Nanobody design against an Actinomycetes carrier domain

The target is a carrier domain-containing protein from Actinomycetes, and the sequence used may be just one domain of it. The site in question is a largely helical surface with adjoining loops. Every structure and binding outcome described here comes from computation, not from experiment.

Target sequence: MVSGPTELEHVLTRLEILLNDVWDQRPAGAATSATAPLVSLGVDSLTLALLLDKVGREFHIDWTADTPPGAASSLRSIADLVLRRDGGGATAAEA

Starting nanobody: QVQLVESGGGLVQPGRSLRLSCAASGYTDDIDFMAWYRQAPGKQRELVASILSDGRTRYADSVKGRFTISRDNGKNTVYLQMNSLKPEDTAVYYCNVNVPAYWGQGTQVTVSS

Modelled complex:
């Protein structure tokens, strides 16, 4: 099945909810840009780690699998991992 | 190429202590997030402790007061001091830096009579 824009929007909405769950000191008026680097939005390394743990549990992603550095730098890049199983690993896993 | 090497695991009796070390090599940038995770057979992997470059730490409730995470920024090395070990601490312990990317191969900790 090929993921469509509606599926991307659903995943992004879930990611924002999960981020809000773990982001203790979210700056007032912080932008929720999906493509901006999370560090530029004020997300520190601990908050990112907590987010990715929740994402992995919800979407059944094993982050210990061969995940490239920087692959989870924005909400959009995390969503791409969820939807595409980037790097072709998901294709191999279907066998 | 980044490599993480865990050491210090083993078989110990309940109530004893172990100290885990994890050295990151091949990494040229400053590392902010360093952490220990563990996974017991049949259980989900869990965050045990994390430490940021500014010294902030976080611990799982099950290990607070018994485990201490520390780091040596000059050596890109993170440590886990595990005191008062219990059988329920038995697991493979994994070092992680810079989620989701760099993980060690794991070191076994077994706490048993």
């Amino acid at each position: 099945m090929v993921s469509g824009p509606t599926e991307l929007e659903h995943v992004l909405t879930r990611l924002e909810i999960l981020l809000n769950d773990v982001w203790d000191q979210r700056p007032a008026g912080a932008a929720t840009s999906a493509t901006a680097p999370l560090v530029s939005l004020g997300v520190d390394s601990l908050t990112l780690a907590l987010l990715l743990d929740k994402v992995g549990r919800e979407f059944h992603i094993d982050w210990t699998a061969d995940t490239p550095p920087g692959a989870a730098s924005s909400l959009r890049s995390i969503a791409d991992l969820v939807l595409r199983r980037d790097g072709g690993g998901a294709t191999a896993a279907e066998a | 190429q980044v490599q993480l090497v865990e050491s210090g695991g083993g078989l110990v009796q309940p109530g004893r202590s172990l100290r885990l070390s994890c050295a990151a090599s091949g990494y040229t940038d400053d590392i902010d997030f360093m952490a220990w995770y563990r996974q017991a057979p049949g259980k989900q992997r869990e965050l045990v402790a994390s430490i940021l470059s500014d010294g902030r730490t976080r611990y799982a409730d099950s290990v607070k007061g018994r485990f201490t995470i520390s780091r040596d920024n000059g050596k890109n090395t993170v440590y886990l001091q595990m005191n008062s070990l219990k059988p329920e601490d038995t697991a493979v312990y994994y070092c992680n830096v810079n989620v989701p990317a760099y993980w060690g191969q794991g070191t076994q900790v077994t706490v048993s009579s």

The site takes in the target's helical stretch from Ser45 to Arg57, the neighboring Asp44, the segment from His60 to Pro68, and Val22 and Asp24. Residues are numbered sequentially along each chain, not by an antibody scheme. All mutations are in the binder, and each round is compared with the working design, the best so far. At first this is the starting nanobody, which has no reliable modelled pose.

Round 1. Pro100Ala + Ala101Ile is predicted to bind worse. The pair removes a rigid proline from CDR3 and adds a branched hydrophobic side chain next to it. Neither version settles on the target, so contacts cannot explain the loss.

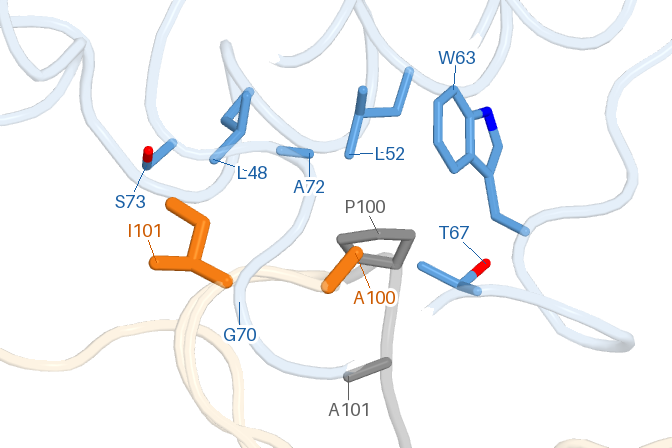
Pro100Ala + Ala101Ile near target Leu48, Leu52 and Trp63, with old side chains gray, new ones orange and target residues blue. Here and below, any dashes link polar atoms that lie close in one sampled model; some don't hold up in repeat predictions, and the text doesn't count them.

Round 2. With Phe33Met + Pro100Arg, predicted binding is weaker. A flexible chain replaces an aromatic ring in CDR1, and CDR3 gains a positive charge. The binder's placement stays uncertain, and both mutations are dropped.

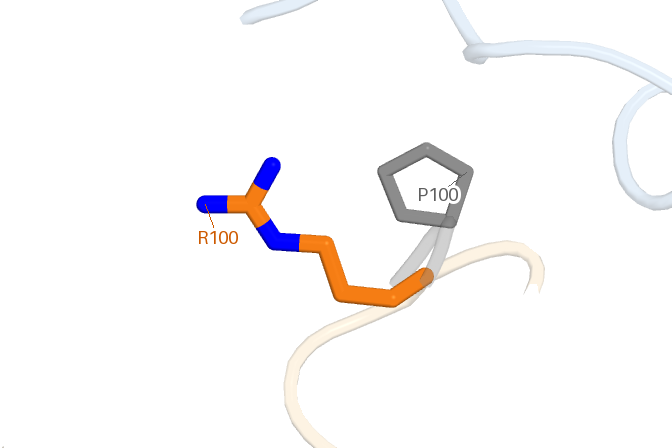
Pro100Arg, with the old binder laid onto the new pose and no target residue close enough to draw.

Round 3. Ser50Lys + Tyr102Ile underperforms in silico. A small CDR2 residue becomes long and charged, while CDR3 loses an aromatic ring. No dependable interface emerges to show which change matters.

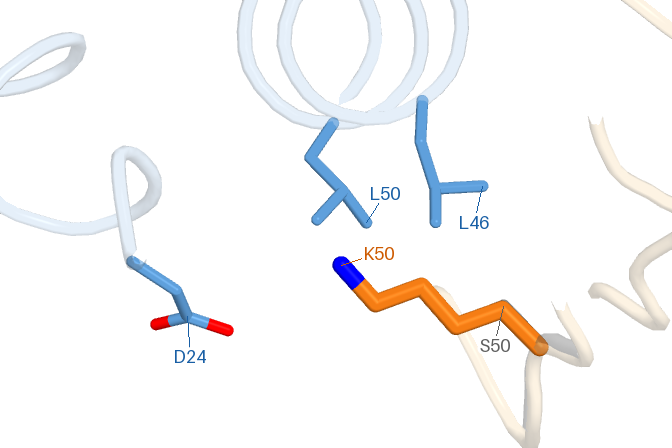
Ser50Lys near target Asp24, Leu46 and Leu50, with the old binder laid onto the new pose.

Round 4. Asp32Pro + Phe33Val is predicted to bind worse. Proline removes a charge and constrains the CDR1 backbone, and valine shortens the hydrophobic side chain beside it. The pose is still unresolved.

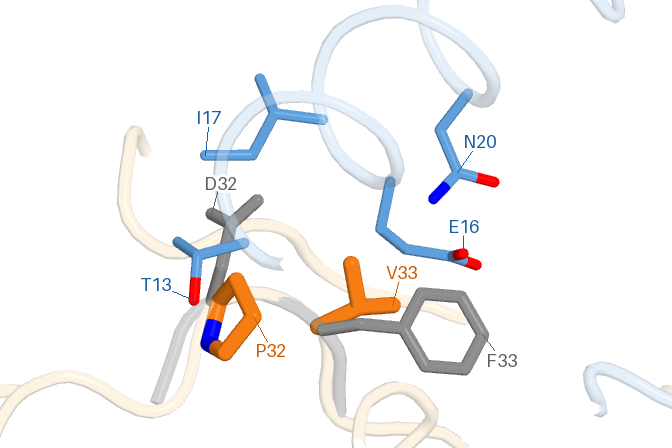
Asp32Pro + Phe33Val near target Thr13, Glu16, Ile17 and Asn20, with the old binder laid onto the new pose.

Round 5. Asp32Ala + Phe33Ile + Ala101Met gives weaker predicted binding. CDR1 trades a charge and a ring for aliphatic side chains, and CDR3 gains nonpolar bulk. These changes yield no credible docking, and the starting nanobody remains the working design.

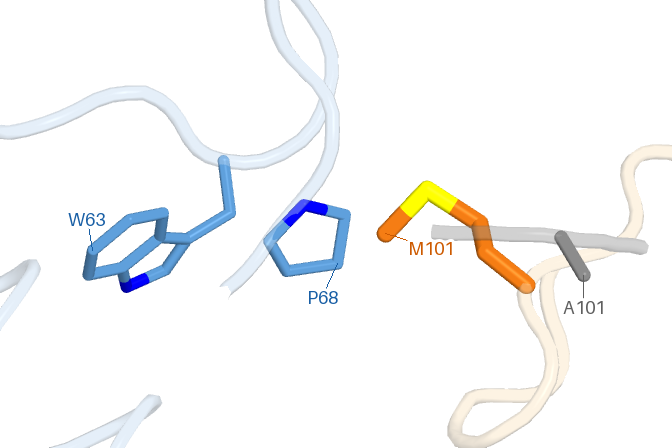
Ala101Met near target Trp63 and Pro68, with the old binder laid onto the new pose.

Round 6. Asp32Ser + Leu52Val underperforms in silico. Both side chains shrink, the CDR1 residue staying polar and the CDR2 residue hydrophobic. There are no trustworthy contacts to compare.

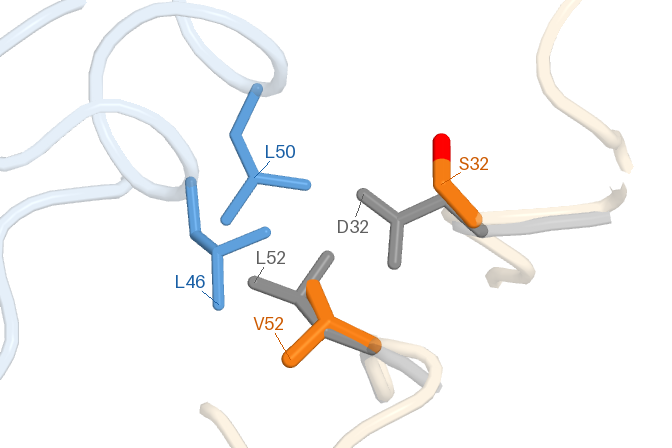
Asp32Ser + Leu52Val near target Leu46 and Leu50, with the old binder laid onto the new pose.

Round 7. For Phe33Trp + Arg56Thr, predicted binding is weaker. The CDR1 ring grows and CDR2 loses a positive charge. With the binder still unplaced, the cause is unclear.

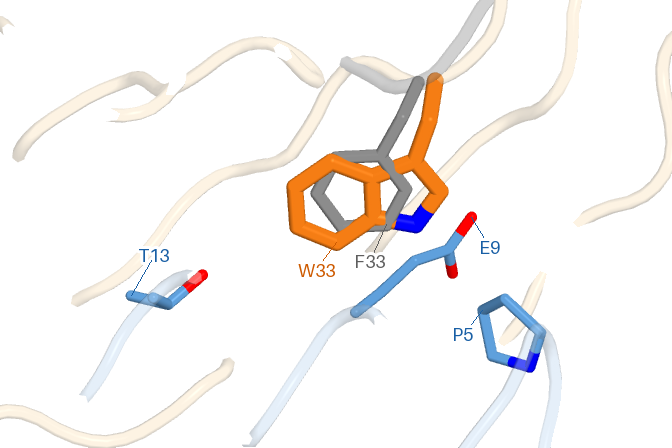
Phe33Trp near target Pro5, Glu9 and Thr13, with the old binder laid onto the new pose.

Round 8. Phe33Leu + Arg56Leu is predicted to bind worse. Leucine replaces both the CDR1 ring and the charged CDR2 side chain. Again no firm pose appears, and neither mutation is kept.

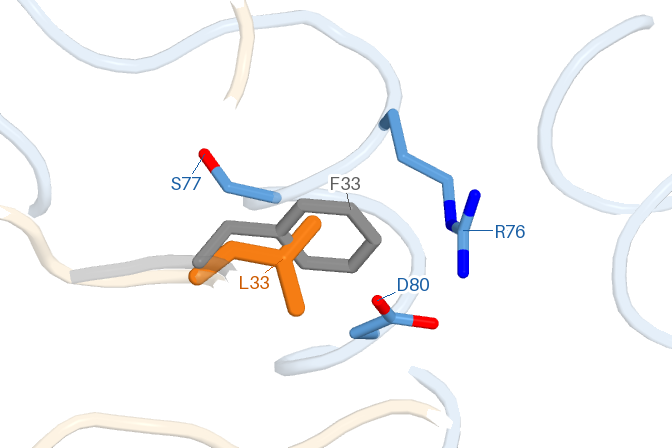
Phe33Leu near target Arg76, Ser77 and Asp80, with the old binder laid onto the new pose.

Round 9. Ser50Lys + Pro100Leu underperforms in silico. The CDR2 lysine returns, this time with a larger, more flexible hydrophobic residue in CDR3. The model offers no reliable contacts, and the working design is unchanged.

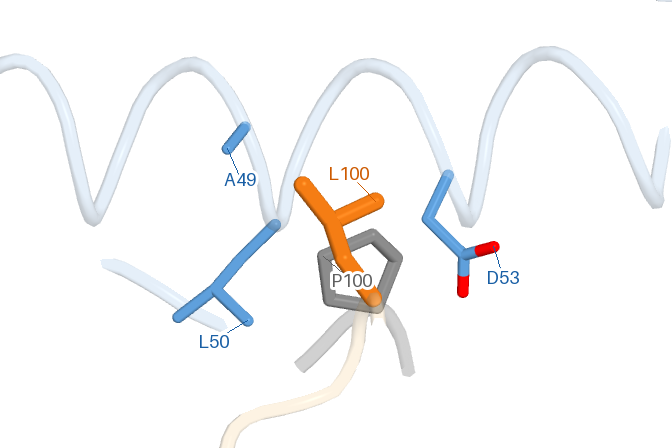
Pro100Leu near target Ala49, Leu50 and Asp53, with the old binder laid onto the new pose.

Round 10. Phe33Leu + Thr57Ser + Pro100Leu is predicted to bind far better and becomes the working design. A defined interface now appears. Binder Leu33 in CDR1 rests against target Ser45 and Leu46, while binder Ser57 in CDR2 only grazes Leu46. Binder Leu100 in CDR3 nestles against target Leu52, Trp63 and Pro68, a nonpolar patch that plausibly suits an aliphatic side chain. Each leucine has already appeared in a losing variant, in rounds 8 and 9, so they may need each other or Ser57, or their earlier partners may have masked a benefit. No single mutation can take the credit.

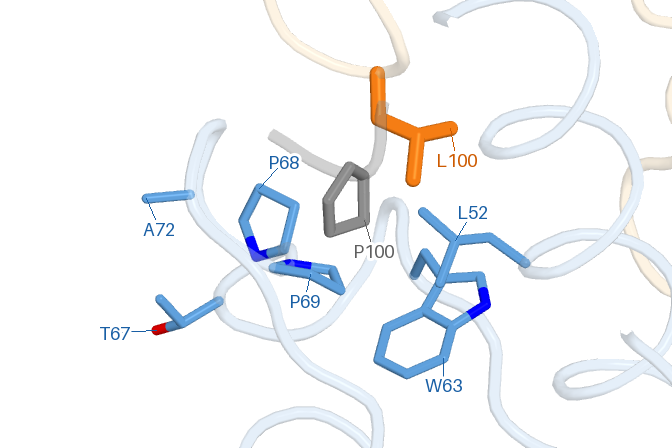
Pro100Leu with target Leu52, Trp63, Thr67, Pro68, Pro69 and Ala72.

Round 11. Thr28Ile + Ala101Gln outperforms the working design in silico and is carried forward. Position 28 in CDR1 becomes more hydrophobic and position 101 in CDR3 more polar. Neither makes a lasting contact with the target before or after, so contacts do not explain the gain. An indirect effect on loop shape is possible.

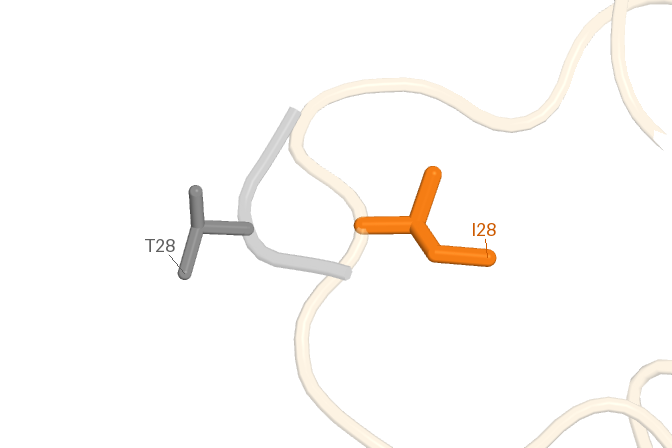
Thr28Ile, with no target residue close enough to draw.

Round 12. With Ser50Arg + Leu52Gly + Arg58Lys, predicted binding is much weaker. In the working design, binder Ser50 brushes target Leu46 and binder Leu52 leans on it. Binder Arg58 forms a salt bridge with target Asp24, hydrogen-bonds to the Val22 backbone and lies against Leu46 and Leu50. The variant has no reliable pose and is discarded. Glycine removes a packing side chain, lysine keeps the charge but lacks arginine's broad hydrogen-bonding group, and Arg50 may crowd target Leu46. Any of these could contribute.

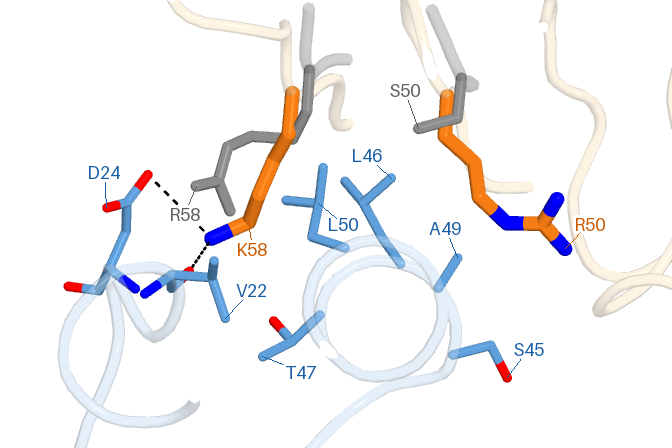
Arg58Lys + Ser50Arg among target Val22, Asp24, Leu46 and Leu50.

Round 13. Ile31Pro + Asp32Leu + Leu100Gly is predicted to bind far worse. Binder Ile31 has no steady contact to lose, although proline could reshape CDR1. Binder Asp32 hydrogen-bonds to target Ser45, which a leucine side chain cannot do, and glycine has nothing to offer the target's Leu52, Trp63 and Pro68 patch. The pose becomes uncertain, plausibly because both loops give up a contact at once.

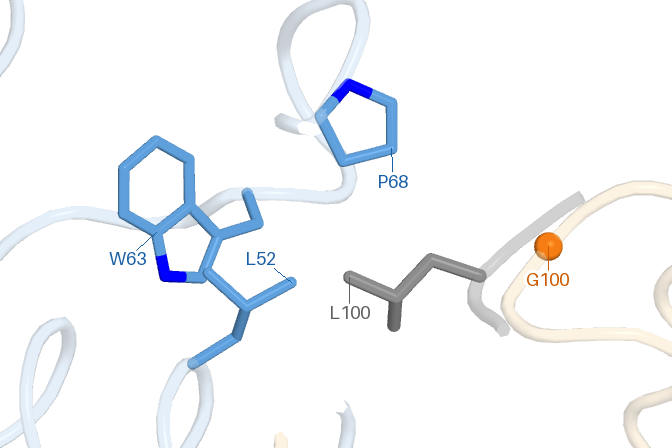
Leu100Gly near target Leu52, Trp63 and Pro68, with the variant laid onto the earlier design's pose.

Round 14. Arg56Ile + Leu100Ile underperforms by a wide margin in silico. Binder Arg56 in CDR2 forms a salt bridge with target Asp44, which isoleucine cannot replace. At position 100, isoleucine stays hydrophobic but branches closer to the backbone, so it may fit differently against target Leu52, Trp63 and Pro68. The defined pose is lost, and the two effects cannot be separated.

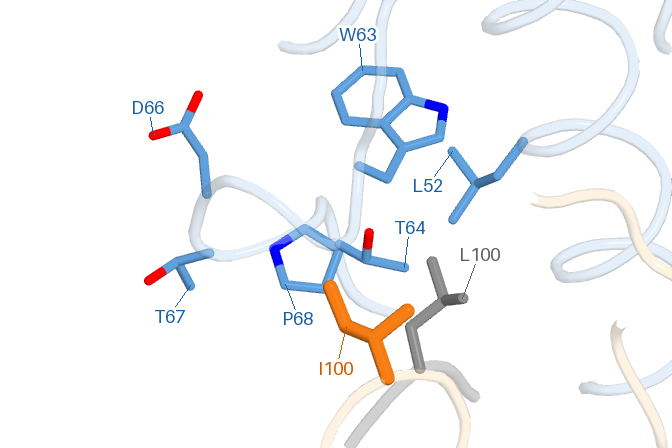
Leu100Ile near target Leu52, Trp63, Thr64 and Pro68, with the variant laid onto the earlier design's pose.

Round 15. Arg56Phe + Val99Thr gives much weaker predicted binding. Phenylalanine also forfeits the salt bridge to target Asp44. Binder Val99 in CDR3 sits against target Ser45, Leu48 and Ala49, and threonine, though similar in shape, would bring a hydroxyl to this mostly nonpolar spot. Either change could account for the variant's failure to dock convincingly.

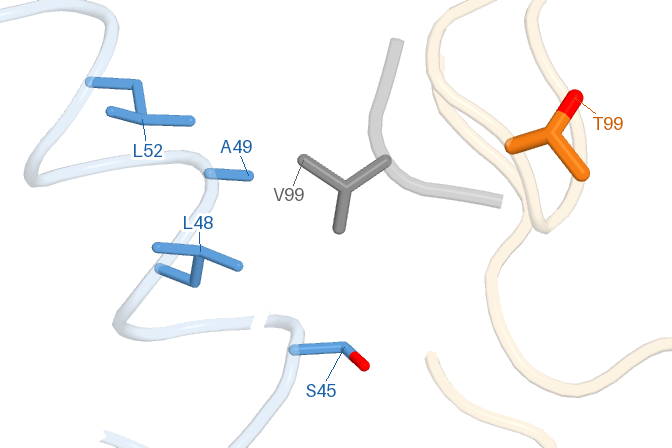
Val99Thr near target Ser45, Leu48, Ala49 and Leu52, with the variant laid onto the earlier design's pose.

Round 16. Ser50Arg + Arg56Ile is predicted to bind far worse. CDR2 keeps its net charge, but the arginine leaves the position that pairs with target Asp44 and appears where serine lightly touches the hydrophobic target Leu46. No stable placement remains, suggesting that where the charge sits matters more than the total.

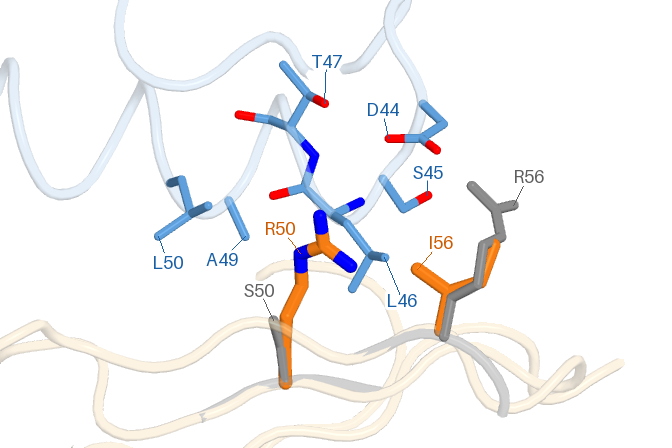
Ser50Arg + Arg56Ile near target Asp44, Leu46, Thr47 and Leu50, with the variant laid onto the earlier design's pose.

Round 17. For Leu33Gly + Ser57Glu, predicted binding is much weaker. Glycine removes the binder side chain that covers target Ser45 and Leu46. Glutamate puts a negative charge where serine skims Leu46, on a target surface that also carries Asp44. The pose is no longer dependable, and lost packing or an ill-placed charge could be responsible.

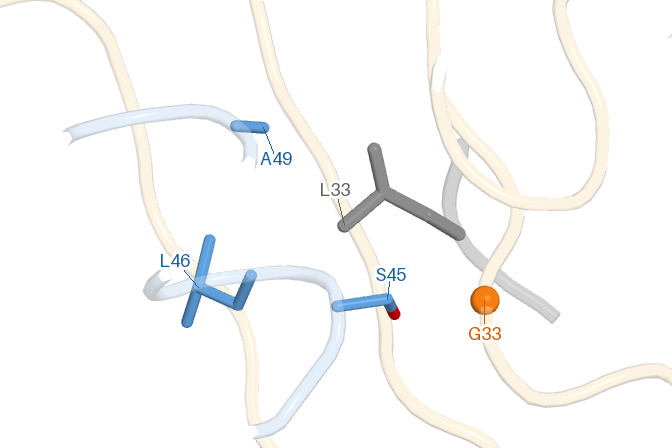
Leu33Gly with target Ser45, Leu46 and Ala49.

Round 18. Asp32Gln + Arg56Ser + Leu100Ile underperforms heavily in silico, and the working design stands. Glutamine can hydrogen-bond, but is longer than the aspartate that meets target Ser45 and lacks its charge. Serine cannot form the salt bridge to target Asp44, and isoleucine again alters the shape facing target Leu52, Trp63 and Pro68. The variant has no firm pose. Since Leu100Ile is only ever tried alongside the loss of Arg56, its own cost is unknown.

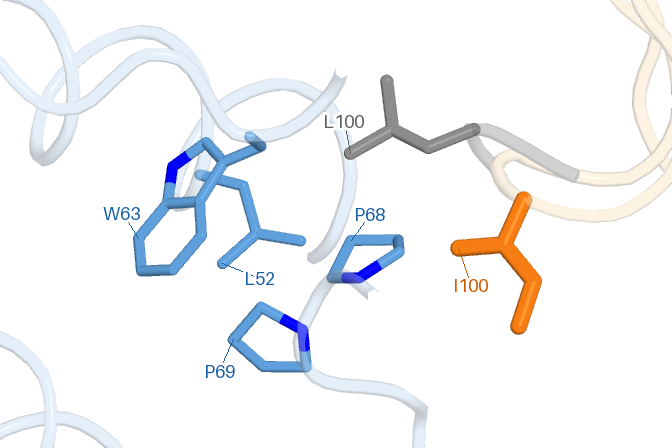
Leu100Ile near target Leu52, Trp63, Pro68 and Pro69, with the variant laid onto the earlier design's pose.

The best design overall is the one from round 11, carrying Thr28Ile + Phe33Leu + Thr57Ser + Pro100Leu + Ala101Gln. It is predicted to bind far better than the starting nanobody, with moderate confidence in the modelled interface.

Final nanobody: QVQLVESGGGLVQPGRSLRLSCAASGYIDDIDLMAWYRQAPGKQRELVASILSDGRSRYADSVKGRFTISRDNGKNTVYLQMNSLKPEDTAVYYCNVNVLQYWGQGTQVTVSS

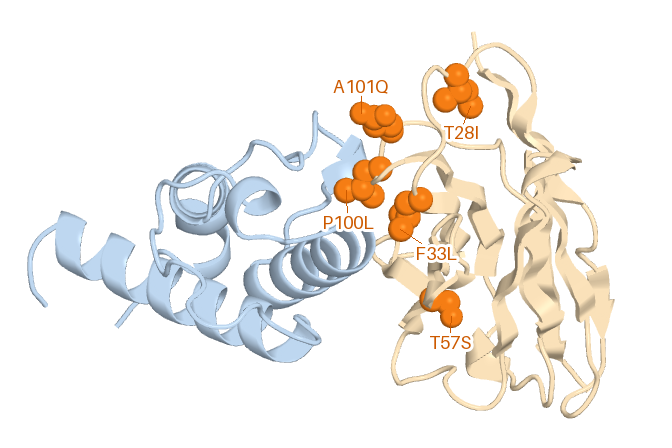
The whole final complex, with the target pale blue, the binder pale orange and side chains that differ from the start as orange spheres.

The predictions favor a binder that covers the target's exposed nonpolar residues with medium-sized aliphatic side chains. Binder Leu33 and Leu52 meet target Leu46, binder Val99 meets target Leu48 and Ala49, and binder Leu100 occupies the patch of target Leu52, Trp63 and Pro68. Around this core they favor well-placed polar partners: binder Arg56 for target Asp44, binder Arg58 for target Asp24 and the Val22 backbone, and binder Asp32 for target Ser45. Small serines appear to suit binder positions 50 and 57, at the edge of target Leu46.

The binder's framework, never mutated here, also carries part of the modelled interface. Its Gln44 hydrogen-bonds to the backbone of target Gly56 and Ile61, and its Glu46 forms a salt bridge with target Arg57. Binder Leu47 lies against target Ala49, Leu50 and Asp53, with a backbone hydrogen bond to Asp53, while binder Arg45 and Trp103 rest on target Thr64.

The predictions argue against replacing binder Arg56 or Asp32, placing long charged side chains at binder positions 50 or 57, and cutting the leucines at 33, 52 or 100 back to glycine. Every variant changes several residues together, so these preferences are inferences from combinations, and whether any of these designs really binds is unknown.